Side-chain changes at the interface of an antibody Fv with archaeal SRP19

The target is the archaeal signal recognition particle 19 kDa protein (SRP19): MSSKKPTVIYPEYFDVRLKRSEGRKVPASEAVKSPNIDELSIILSKLGCDFSISESRHPSNWASSKGCLKVNAQFSKTQLLHKLGAGLKELRKTN

The starting binder is an antibody Fv: VH: EVQLQQSGAELVKPGASVKLSCTASGFDIKKAFMHWVKQRPEQGLEWIGRIIPEYGIIRYDPKFQGKATITADTSSNSAYLQVSSLTSEDTAVYYCARSYVGQRDLPYWGQGTSVTVSS VL: DIQMTQTTSSLSASLGDRVTISCRASQDLDYKLNWYQQKPDGTVKLLIYYADKLQSGVPSRFSGSGSGTDYSLTISNLEQEDVATYFCQQGYGLSLTFGGGTKLEIK

Computed backbone of the complex, before any changes:
């Protein structure tokens, strides 16, 4: 199975403490404090997505070492963002 | 009561491999992250990696990629660390540790397993 | 790739003293800084998580502080059982990394 260009997902996309100009890509209602790669990996696994973890840093936060996920998904990037945001909210409720 | 019981000390030759075990009691490893940490004699602690046993998701520190292999067996409630191509730099105490799902602090540690690599 | 520095490798203090152990990160950790105690027998325990939160079962004479790149562990009213090596650890990056440790001895 060959993959097309993977969707790149940064944890900053879901950080409620960041403004959209600072990299947040979802509404505050779909964001959490300090999301991390481990949490996103769990949600991607629940969604059945193939993914890999990369050391690449978010373009607007070059000092960060949080990494990113390269996702081969059936969803559009917009759909994936909202699924991940919703998943983060759900994961934080149970923990 | 949460406990992590590790396998006994190992004396091994250079070039061989060793497989260490960590058996959990008081919790189900499917509800946790299981980590491995290395400490060389009179040195600091080095994180090797972790497994998320429920999903089989493994991450290694780049320094251990290709050197260490982390696995888990949920039916025996155990995690494992295999270290291959042993050299004197692998002489260390190896700890297993648990974190809660999605957490990055390590509230529970095993007693450590001493591995000595000698010719 | 986040470097953690504990510049004091060992320190000696008297019973009842107040001791502060410092930890510096190569970048902002957003409070994702934990402290561990390793006893001489090798036993490792979590003391402080998220910079300043006391782990259950840990005596209140232990406290954590700091933000950004600079963090500290304080032990007030030092007791004999506090003879140990203390490690900081960052939980921000892809890898978990530890400081080099600070060995505490009682005079």
């Amino acid at each position: 199975m060959s993959s097309k260009k993977p969707t790149v997902i940064y944890p900053e996309y879901f950080d409620v403490r960041l403004k959209r100009s600072e990299g947040r890509k979802v509404p505050a209602s779909e964001a959490v404090k300090s999301p991390n790669i481990d949490e996103l990996s769990i949600i991607l696994s629940k969604l059945g997505c193939d993914f890999s973890i990369s050391e690449s840093r978010h373009p607007s936060n070059w000092a960060s070492s949080k990494g990113c996920l390269k996702v081969n998904a059936q969803f559009s990037k917009t759909q994936l963002l909202h699924k991940l945001g919703a998943g983060l909210k759900e994961l934080r409720k149970t923990n | 009561e949460v406990q992590l019981q590790q396998s006994g000390a190992e004396l091994v030759k250079p070039g061989a491999s060793v497989k260490l075990s960590c058996t959990a009691s008081g919790f189900d490893i499917k509800k946790a992250f299981m980590h491995w940490v290395k400490q060389r004699p009179e040195q600091g602690l080095e994180w090797i990696g972790r497994i998320i046993p429920e999903y089989g998701i493994i991450r290694y520190d780049p320094k251990f990629q290709g050197k260490a292999t982390i696995t888990a067996d949920t039916s025996s409630n155990s995690a494992y660390l295999q270290v291959s191509s042993l050299t004197s730099e692998d002489t260390a105490v190896y700890y297993c540790a648990r974190s809660y799902v999605g957490q990055r602090d390590l509230p529970y540690w095993g007693q450590g397993t001493s591995v000595t690599v000698s010719s | 790739d986040i470097q953690m520095t504990q510049t004091t490798s060992s320190l000696s203090a008297s019973l009842g003293d107040r001791v502060t152990i410092s930890c510096r990160a190569s970048q902002d950790l957003d409070y994702k800084l934990n402290w561990y105690q390793q006893k001489p027998d090798g036993t490792v325990k979590l003391l402080i998580y998220y910079a300043d939160k006391l782990q259950s079962g840990v005596p209140s004479r232990f406290s954590g502080s700091g933000s950004g790149t600079d963090y500290s562990l304080t032990i007030s009213n030092l007791e004999q059982e506090d003879v140990a090596t203390y490690f900081c650890q960052q939980g921000y990056g892809l890898s978990l990394t530890f400081g080099g440790g600070t060995k505490l001895e009682i005079k």

The site centres on a target helix bearing Ile37, Asp38, Ser41, Ile42, Ser45 and Lys46, together with a strand containing Phe51 and Ile53. The heavy chain (HC) mainly faces the helix, while the light chain (LC) reaches Arg17, Ser34 and the loop from Ser64 to Gly67. Binder residues carry the prefix HC or LC, unprefixed residues belong to the target, and numbering is sequential along each chain. All structures and binding outcomes described here are computed, and none has been measured. Each candidate is built on and compared with the current lead, initially the starting Fv.

1. LC Tyr92→Val gives a predicted loss. In CDR-L3, the tyrosine hydrogen-bonds to Ser64 and lies against both Ser64 and Lys66. Valine keeps only the Lys66 contact, probably because it has neither the reach nor the hydroxyl to engage the serine.

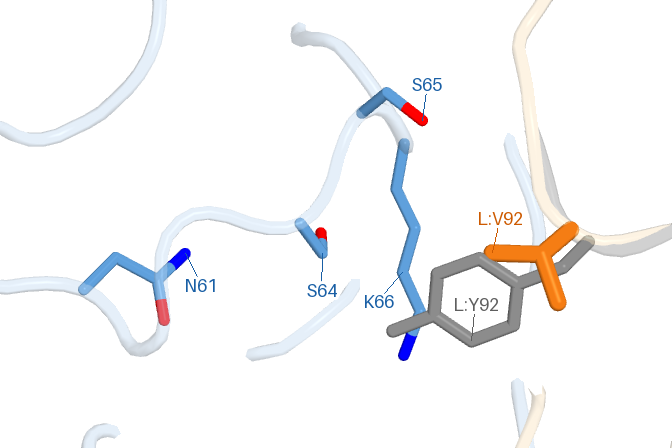
LC Tyr92→Val beside Ser64, Ser65 and Lys66, with the old side chain in gray, the new one in orange and target residues in blue. In every panel, a dashed line is a polar contact in that particular model; the discussion ignores those that don't recur across predictions.

2. HC Phe33→Tyr/HC Val101→Tyr/LC Gly93→Ser is predicted to be severely damaging. In the current lead, HC Phe33 rests on Asp38 and Ile42, HC Val101 grazes Ile42, Leu91 and Asn95, and LC Gly93 brushes Ser65. Each change adds bulk and a hydroxyl, but the candidate cannot be placed reliably on the target, and this result alone singles out none of them.

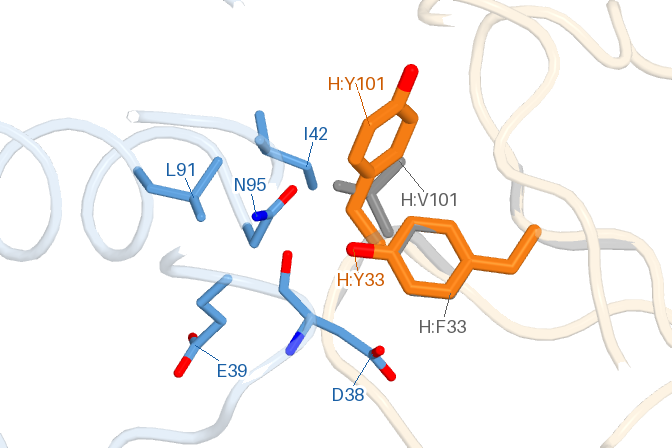
HC Phe33→Tyr/HC Val101→Tyr laid onto the earlier pose, near Asp38, Ile42, Leu91 and Asn95.

3. For HC Phe33→Arg/HC Tyr55→Phe, the predicted effect is strongly negative. No dependable binding geometry emerges. Arginine would bring charge beside the nonpolar Ile42, while phenylalanine removes the hydroxyl from a CDR-H2 ring that covers Ile42, Ser45 and Lys46. Either change could contribute.

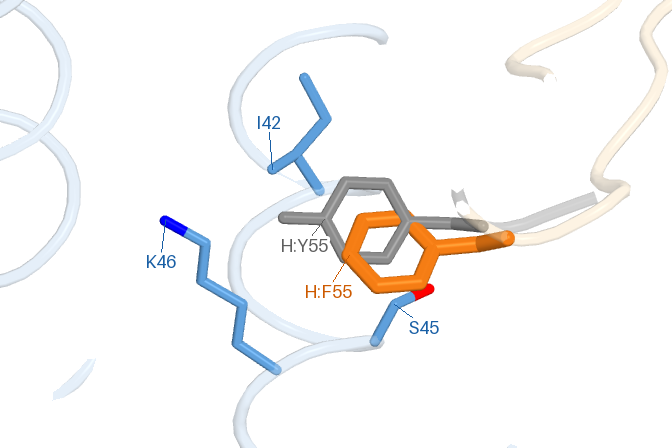
HC Tyr55→Phe superimposed on the earlier pose, with Ile42, Ser45 and Lys46.

4. HC Phe33→Tyr alone is predicted to destabilize the complex greatly. A single added hydroxyl in CDR-H1 leaves the binding mode unresolved, suggesting that the space beside Asp38 and Ile42 cannot take a longer, more polar side chain. This change would suffice to account for candidate 2, and the same reasoning fits the arginine in candidate 3.

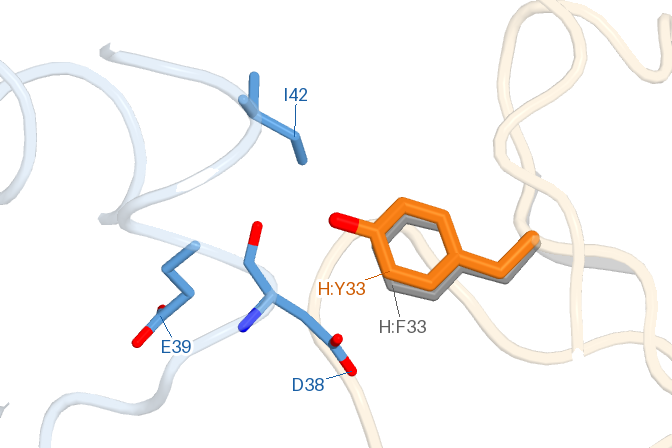
HC Phe33→Tyr laid onto the earlier pose, beside Asp38, Glu39 and Ile42.

5. LC Leu94→Ser produces a large predicted loss. This CDR-L3 leucine nestles among Ile37, Ile53, Glu55, Lys66 and Gly67, where helix, strand and loop meet. With serine, the Fv finds no trustworthy placement, plausibly because a small polar group cannot fill this partly hydrophobic recess.

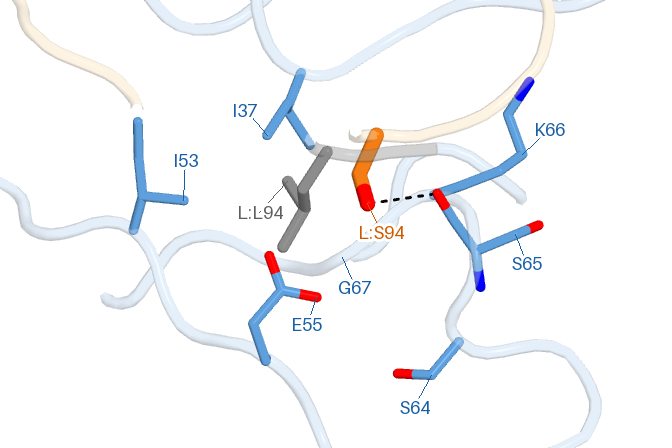
LC Leu94→Ser among Ile37, Ile53, Glu55, Lys66 and Gly67.

6. HC Val101→Ile is predicted to be advantageous. In CDR-H3, valine only skims Ile42, Leu91 and Asn95, whereas isoleucine settles against Asn95. The extra carbon appears to close a gap while keeping the side chain branched and nonpolar. This candidate becomes the current lead.

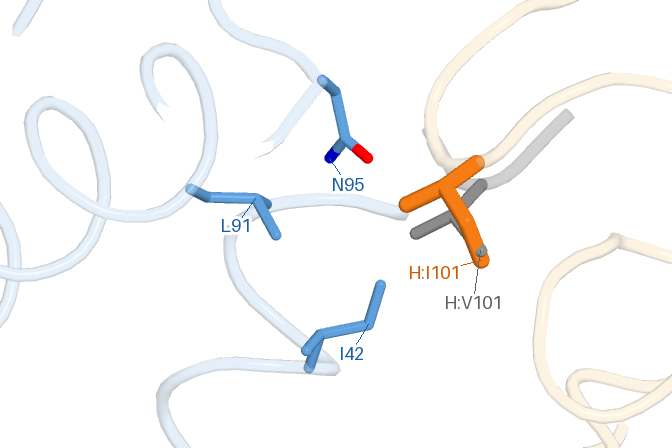
HC Val101→Ile with Ile42, Leu91 and Asn95.

7. HC Phe33→Ile/HC Gln103→Lys/LC Leu96→Phe yields a predicted gain. HC Ile33 keeps the contact with Asp38 but gives up Ile42, which HC Ile57 and HC Ile101 now engage. HC Ile52 also reaches Asp38, although the backbone hydrogen bond from HC Gly102 to Asn36 disappears. The smaller residue may let its neighbours close around the helix. The other two positions make no persistent target contact before or after, but could act indirectly, so the credit cannot be divided. All three changes are carried forward.

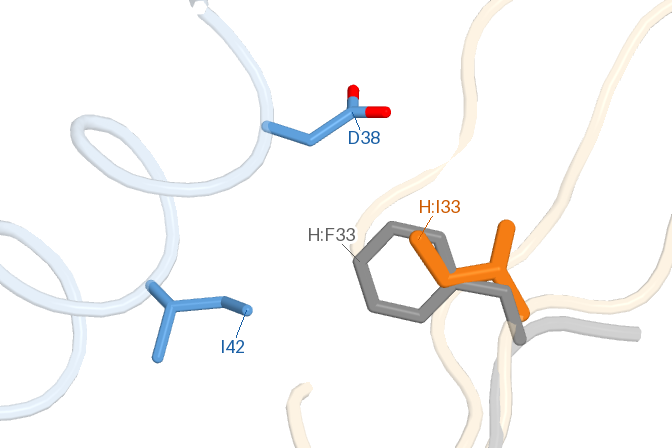
HC Phe33→Ile next to Asp38 and Ile42.

8. With HC Ile57→Leu/HC Tyr100→Asn, the predicted effect is positive. The CDR-H2 leucine touches Ser41, Ile42 and Phe51, just as isoleucine does, and HC position 100 has no lasting contact in either form. HC Ile33 eases away from Asp38. These contacts do not explain the improvement. Both changes pass into the current lead.

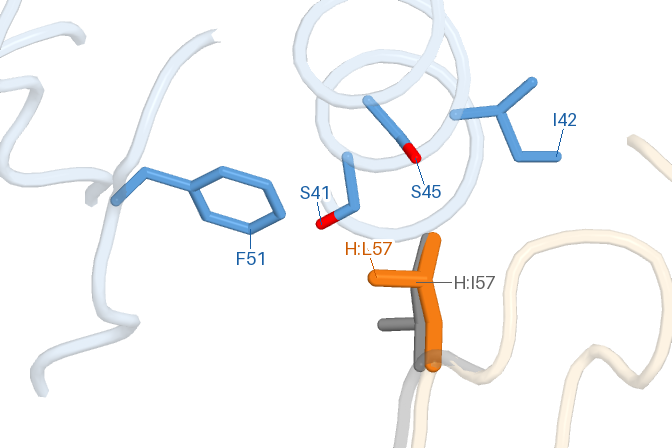
HC Ile57→Leu with Ser41, Ile42, Ser45 and Phe51.

9. HC Tyr55→Met/HC Leu57→Tyr/HC Gly102→Val is predicted to be highly damaging. HC Met55 picks up Ser41 and Phe51 but leaves Lys46, and HC Tyr57 retains only Phe51. HC Val102 meets Arg92 and Asn95, while HC Ile101 shifts from Asn95 toward Asn36 and Asp38. Contacts are lost farther away too, between HC Arg59 and Ile53 and between LC Gln27 and the Ala63 backbone, which suggests a broadly poorer fit.

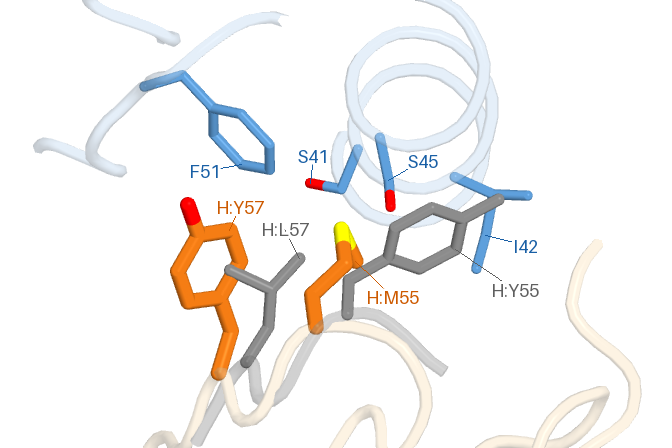
HC Tyr55→Met/HC Leu57→Tyr near Ser41, Ile42, Ser45 and Phe51, with the old binder laid onto the new pose.

10. LC Asp30→Phe/LC Leu94→Arg brings a large predicted loss. In CDR-L1, phenylalanine forfeits the aspartate's salt bridge to Arg17 and hydrogen bond to Ser34. LC Arg94 forms a salt bridge with Glu55 but gives up the leucine's packing against Ile37, Ile53 and Lys66. The new ion pair apparently cannot repay what the two positions surrender.

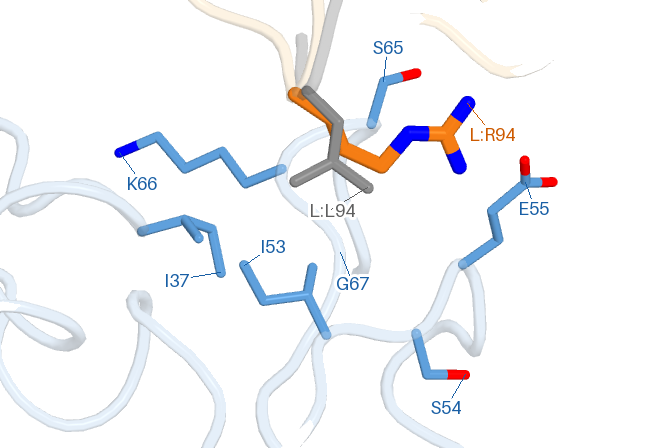
LC Leu94→Arg among Ile37, Ile53, Glu55, Lys66 and Gly67.

11. HC Ile52→Lys is predicted to destabilize the complex severely. The CDR-H2 isoleucine sits against Asp38 and Ile42, and its replacement leaves no credible model of the bound state. Although lysine might in principle pair with Asp38, the position seems to need a compact nonpolar group, perhaps because HC Arg50 and HC Arg104 already supply positive charge there.

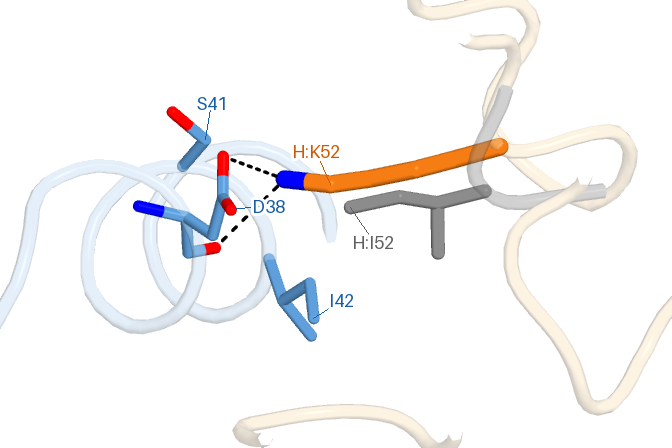
HC Ile52→Lys beside Asp38, Ser41 and Ile42.

12. The predicted effect of HC Arg50→Gly is strongly negative. Glycine removes a salt bridge from CDR-H2 to Asp38 and offers no stable contact in return. HC Arg59 pairs with Asp38 instead, without rescuing the design, so the placement or bulk of the original arginine probably matters along with its charge.

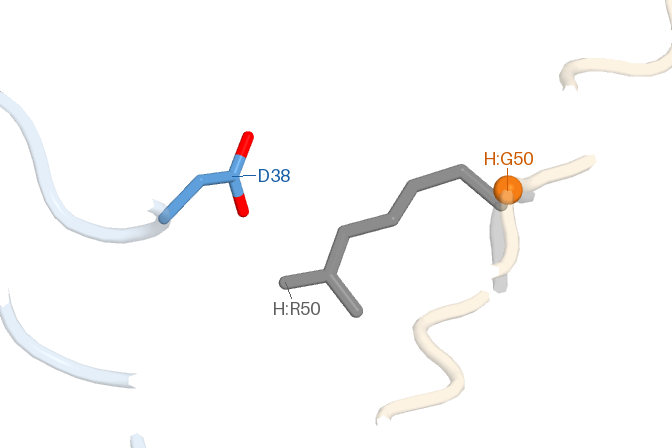
HC Arg50→Gly and Asp38.

13. HC Arg104→Gly/LC Gly93→Leu leads to a large predicted loss. The salt bridge from CDR-H3 to Asp38 vanishes, and heavy-chain packing on Ser45, Phe51 and Leu91 falls away. New contacts of LC Leu93 with Glu55 and Lys66 do not compensate. By analogy with candidate 12, the missing arginine is a plausible cause, although the leucine could also displace the Fv.

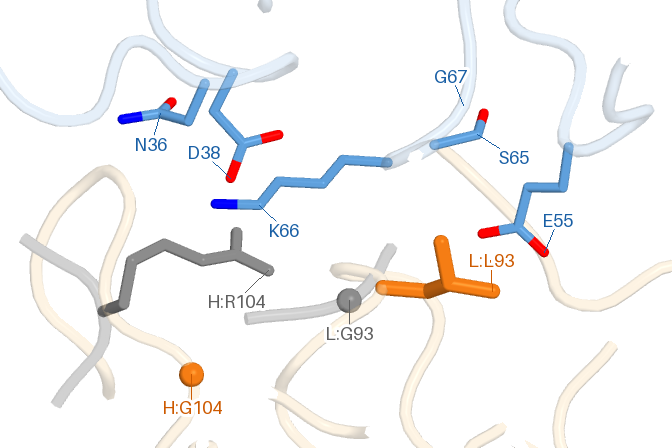
HC Arg104→Gly/LC Gly93→Leu with Asp38, Glu55, Ser65 and Lys66.

14. HC Gly56→Asn/HC Ile101→Val/LC Lys32→Gln is predicted to be tolerated, with little net effect. Valine here keeps the isoleucine's contacts with Ile42, Leu91 and Asn95, and HC position 56 still makes no steady contact. LC Gln32 removes a positive charge near Arg17 but loses a hydrogen bond to Ser34. The changes may offset one another, or isoleucine may matter less than in candidate 6. The current lead is retained.

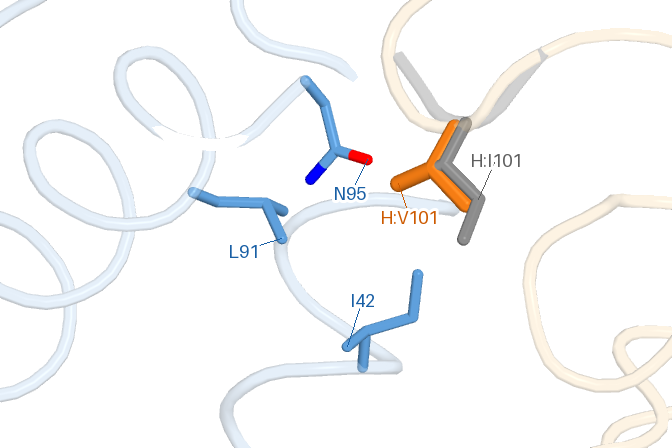
HC Ile101→Val beside Ile42, Leu91 and Asn95.

15. HC Ile101→Thr is predicted to be damaging. Threonine holds on to Leu91 but loses Ile42 and Asn95. Since the similarly sized valine keeps those contacts in candidate 14, polarity is a likelier explanation than size alone.

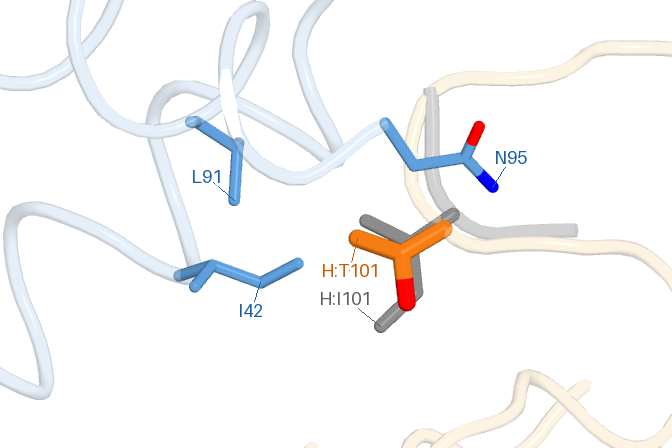
HC Ile101→Thr with Ile42, Leu91 and Asn95.

16. HC Tyr55→Leu/HC Gly102→Gln/LC Tyr50→Lys is predicted to destabilize the complex greatly. HC Leu55 preserves the contacts with Ile42, Ser45 and Lys46, and HC Gln102 adds hydrogen bonds to Asn95 and the Leu91 backbone. However, HC Ile101 loses those same two partners, HC Leu57 leaves Ile42, and the CDR-L2 hydrogen bond from LC Tyr50 to Lys33 is gone. As in candidate 9, a side chain at HC position 102 may compete with its neighbour, though neither candidate isolates that effect.

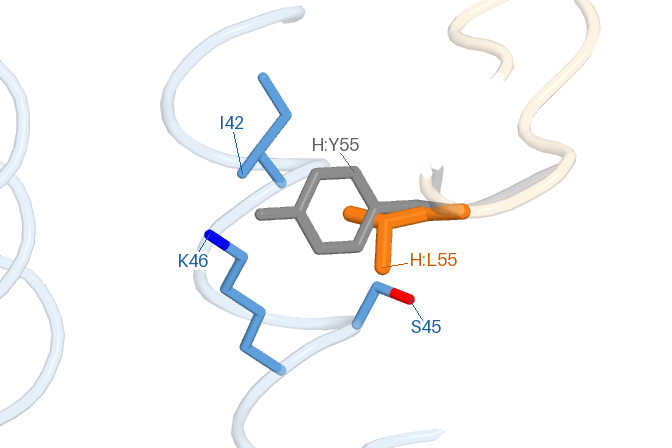
HC Tyr55→Leu beside Ile42, Ser45 and Lys46.

17. For HC Ile33→Leu/LC Asp30→Gly, the predicted effect is negative. HC Leu33 sits more firmly on Asp38, but LC Gly30 loses the salt bridge to Arg17 and the hydrogen bond to Ser34, and HC Ile101 slips off Ile42. LC Lys32 no longer lies close to the like charge of Arg17, yet the lost contacts seem to outweigh that relief. The share of each change is unknown.

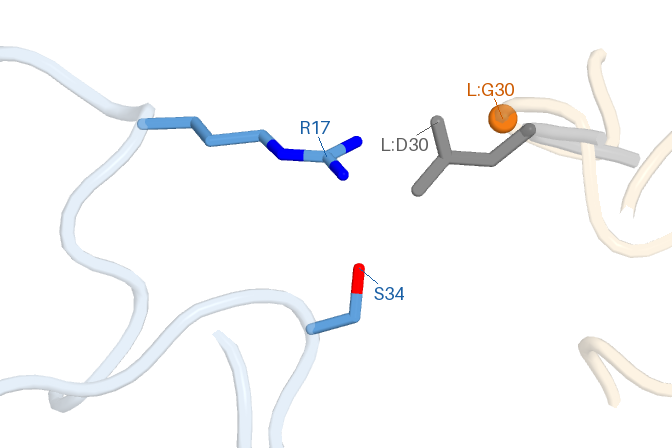
LC Asp30→Gly with Arg17 and Ser34.

The best design overall is candidate 8: VH: EVQLQQSGAELVKPGASVKLSCTASGFDIKKAIMHWVKQRPEQGLEWIGRIIPEYGLIRYDPKFQGKATITADTSSNSAYLQVSSLTSEDTAVYYCARSNIGKRDLPYWGQGTSVTVSS VL: DIQMTQTTSSLSASLGDRVTISCRASQDLDYKLNWYQQKPDGTVKLLIYYADKLQSGVPSRFSGSGSGTDYSLTISNLEQEDVATYFCQQGYGLSFTFGGGTKLEIK

It differs from the starting Fv by HC Phe33→Ile/HC Ile57→Leu/HC Tyr100→Asn/HC Val101→Ile/HC Gln103→Lys/LC Leu96→Phe. Together these give a large predicted gain, and the interface is modelled with confidence. Only HC Val101→Ile is shown to help on its own in the predictions.

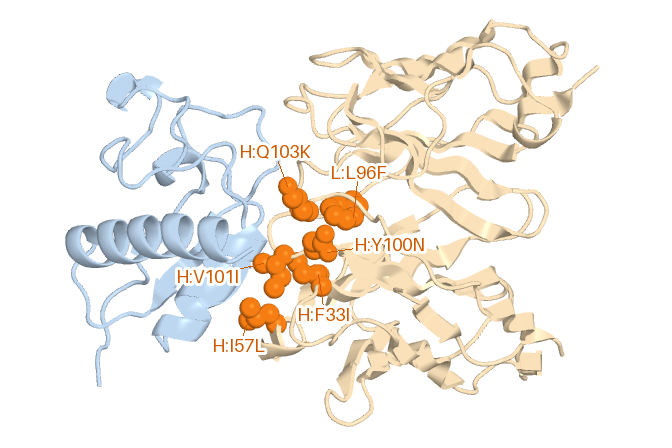
The final complex, with the target in pale blue, the binder in pale orange and side chains that differ from the start as orange spheres.

On the target helix, the predictions favor a binder that pairs Asp38 with HC Arg50 and HC Arg104 and surrounds Ile42 with the largely nonpolar side chains of HC Ile52, HC Tyr55, HC Leu57 and HC Ile101. The last of these also reaches Leu91 and Asn95, and valine can serve there in some settings. HC position 33 appears best suited to a hydrophobic residue no larger than phenylalanine.

On the light chain, they favor LC Leu94 against Ile37 and Ile53, and LC Tyr92 for its hydrogen bond to Ser64. An acidic LC Asp30 opposite Arg17 also looks useful, although that evidence comes only from combined changes.

The predictions argue against removing either arginine, against tyrosine at HC position 33, and against polar or charged replacements at HC positions 52 and 101 or LC position 94. More tentatively, they disfavor enlarging HC Gly102. Across these candidates, a new salt bridge or hydrogen bond brings no predicted gain when it comes at the cost of established packing.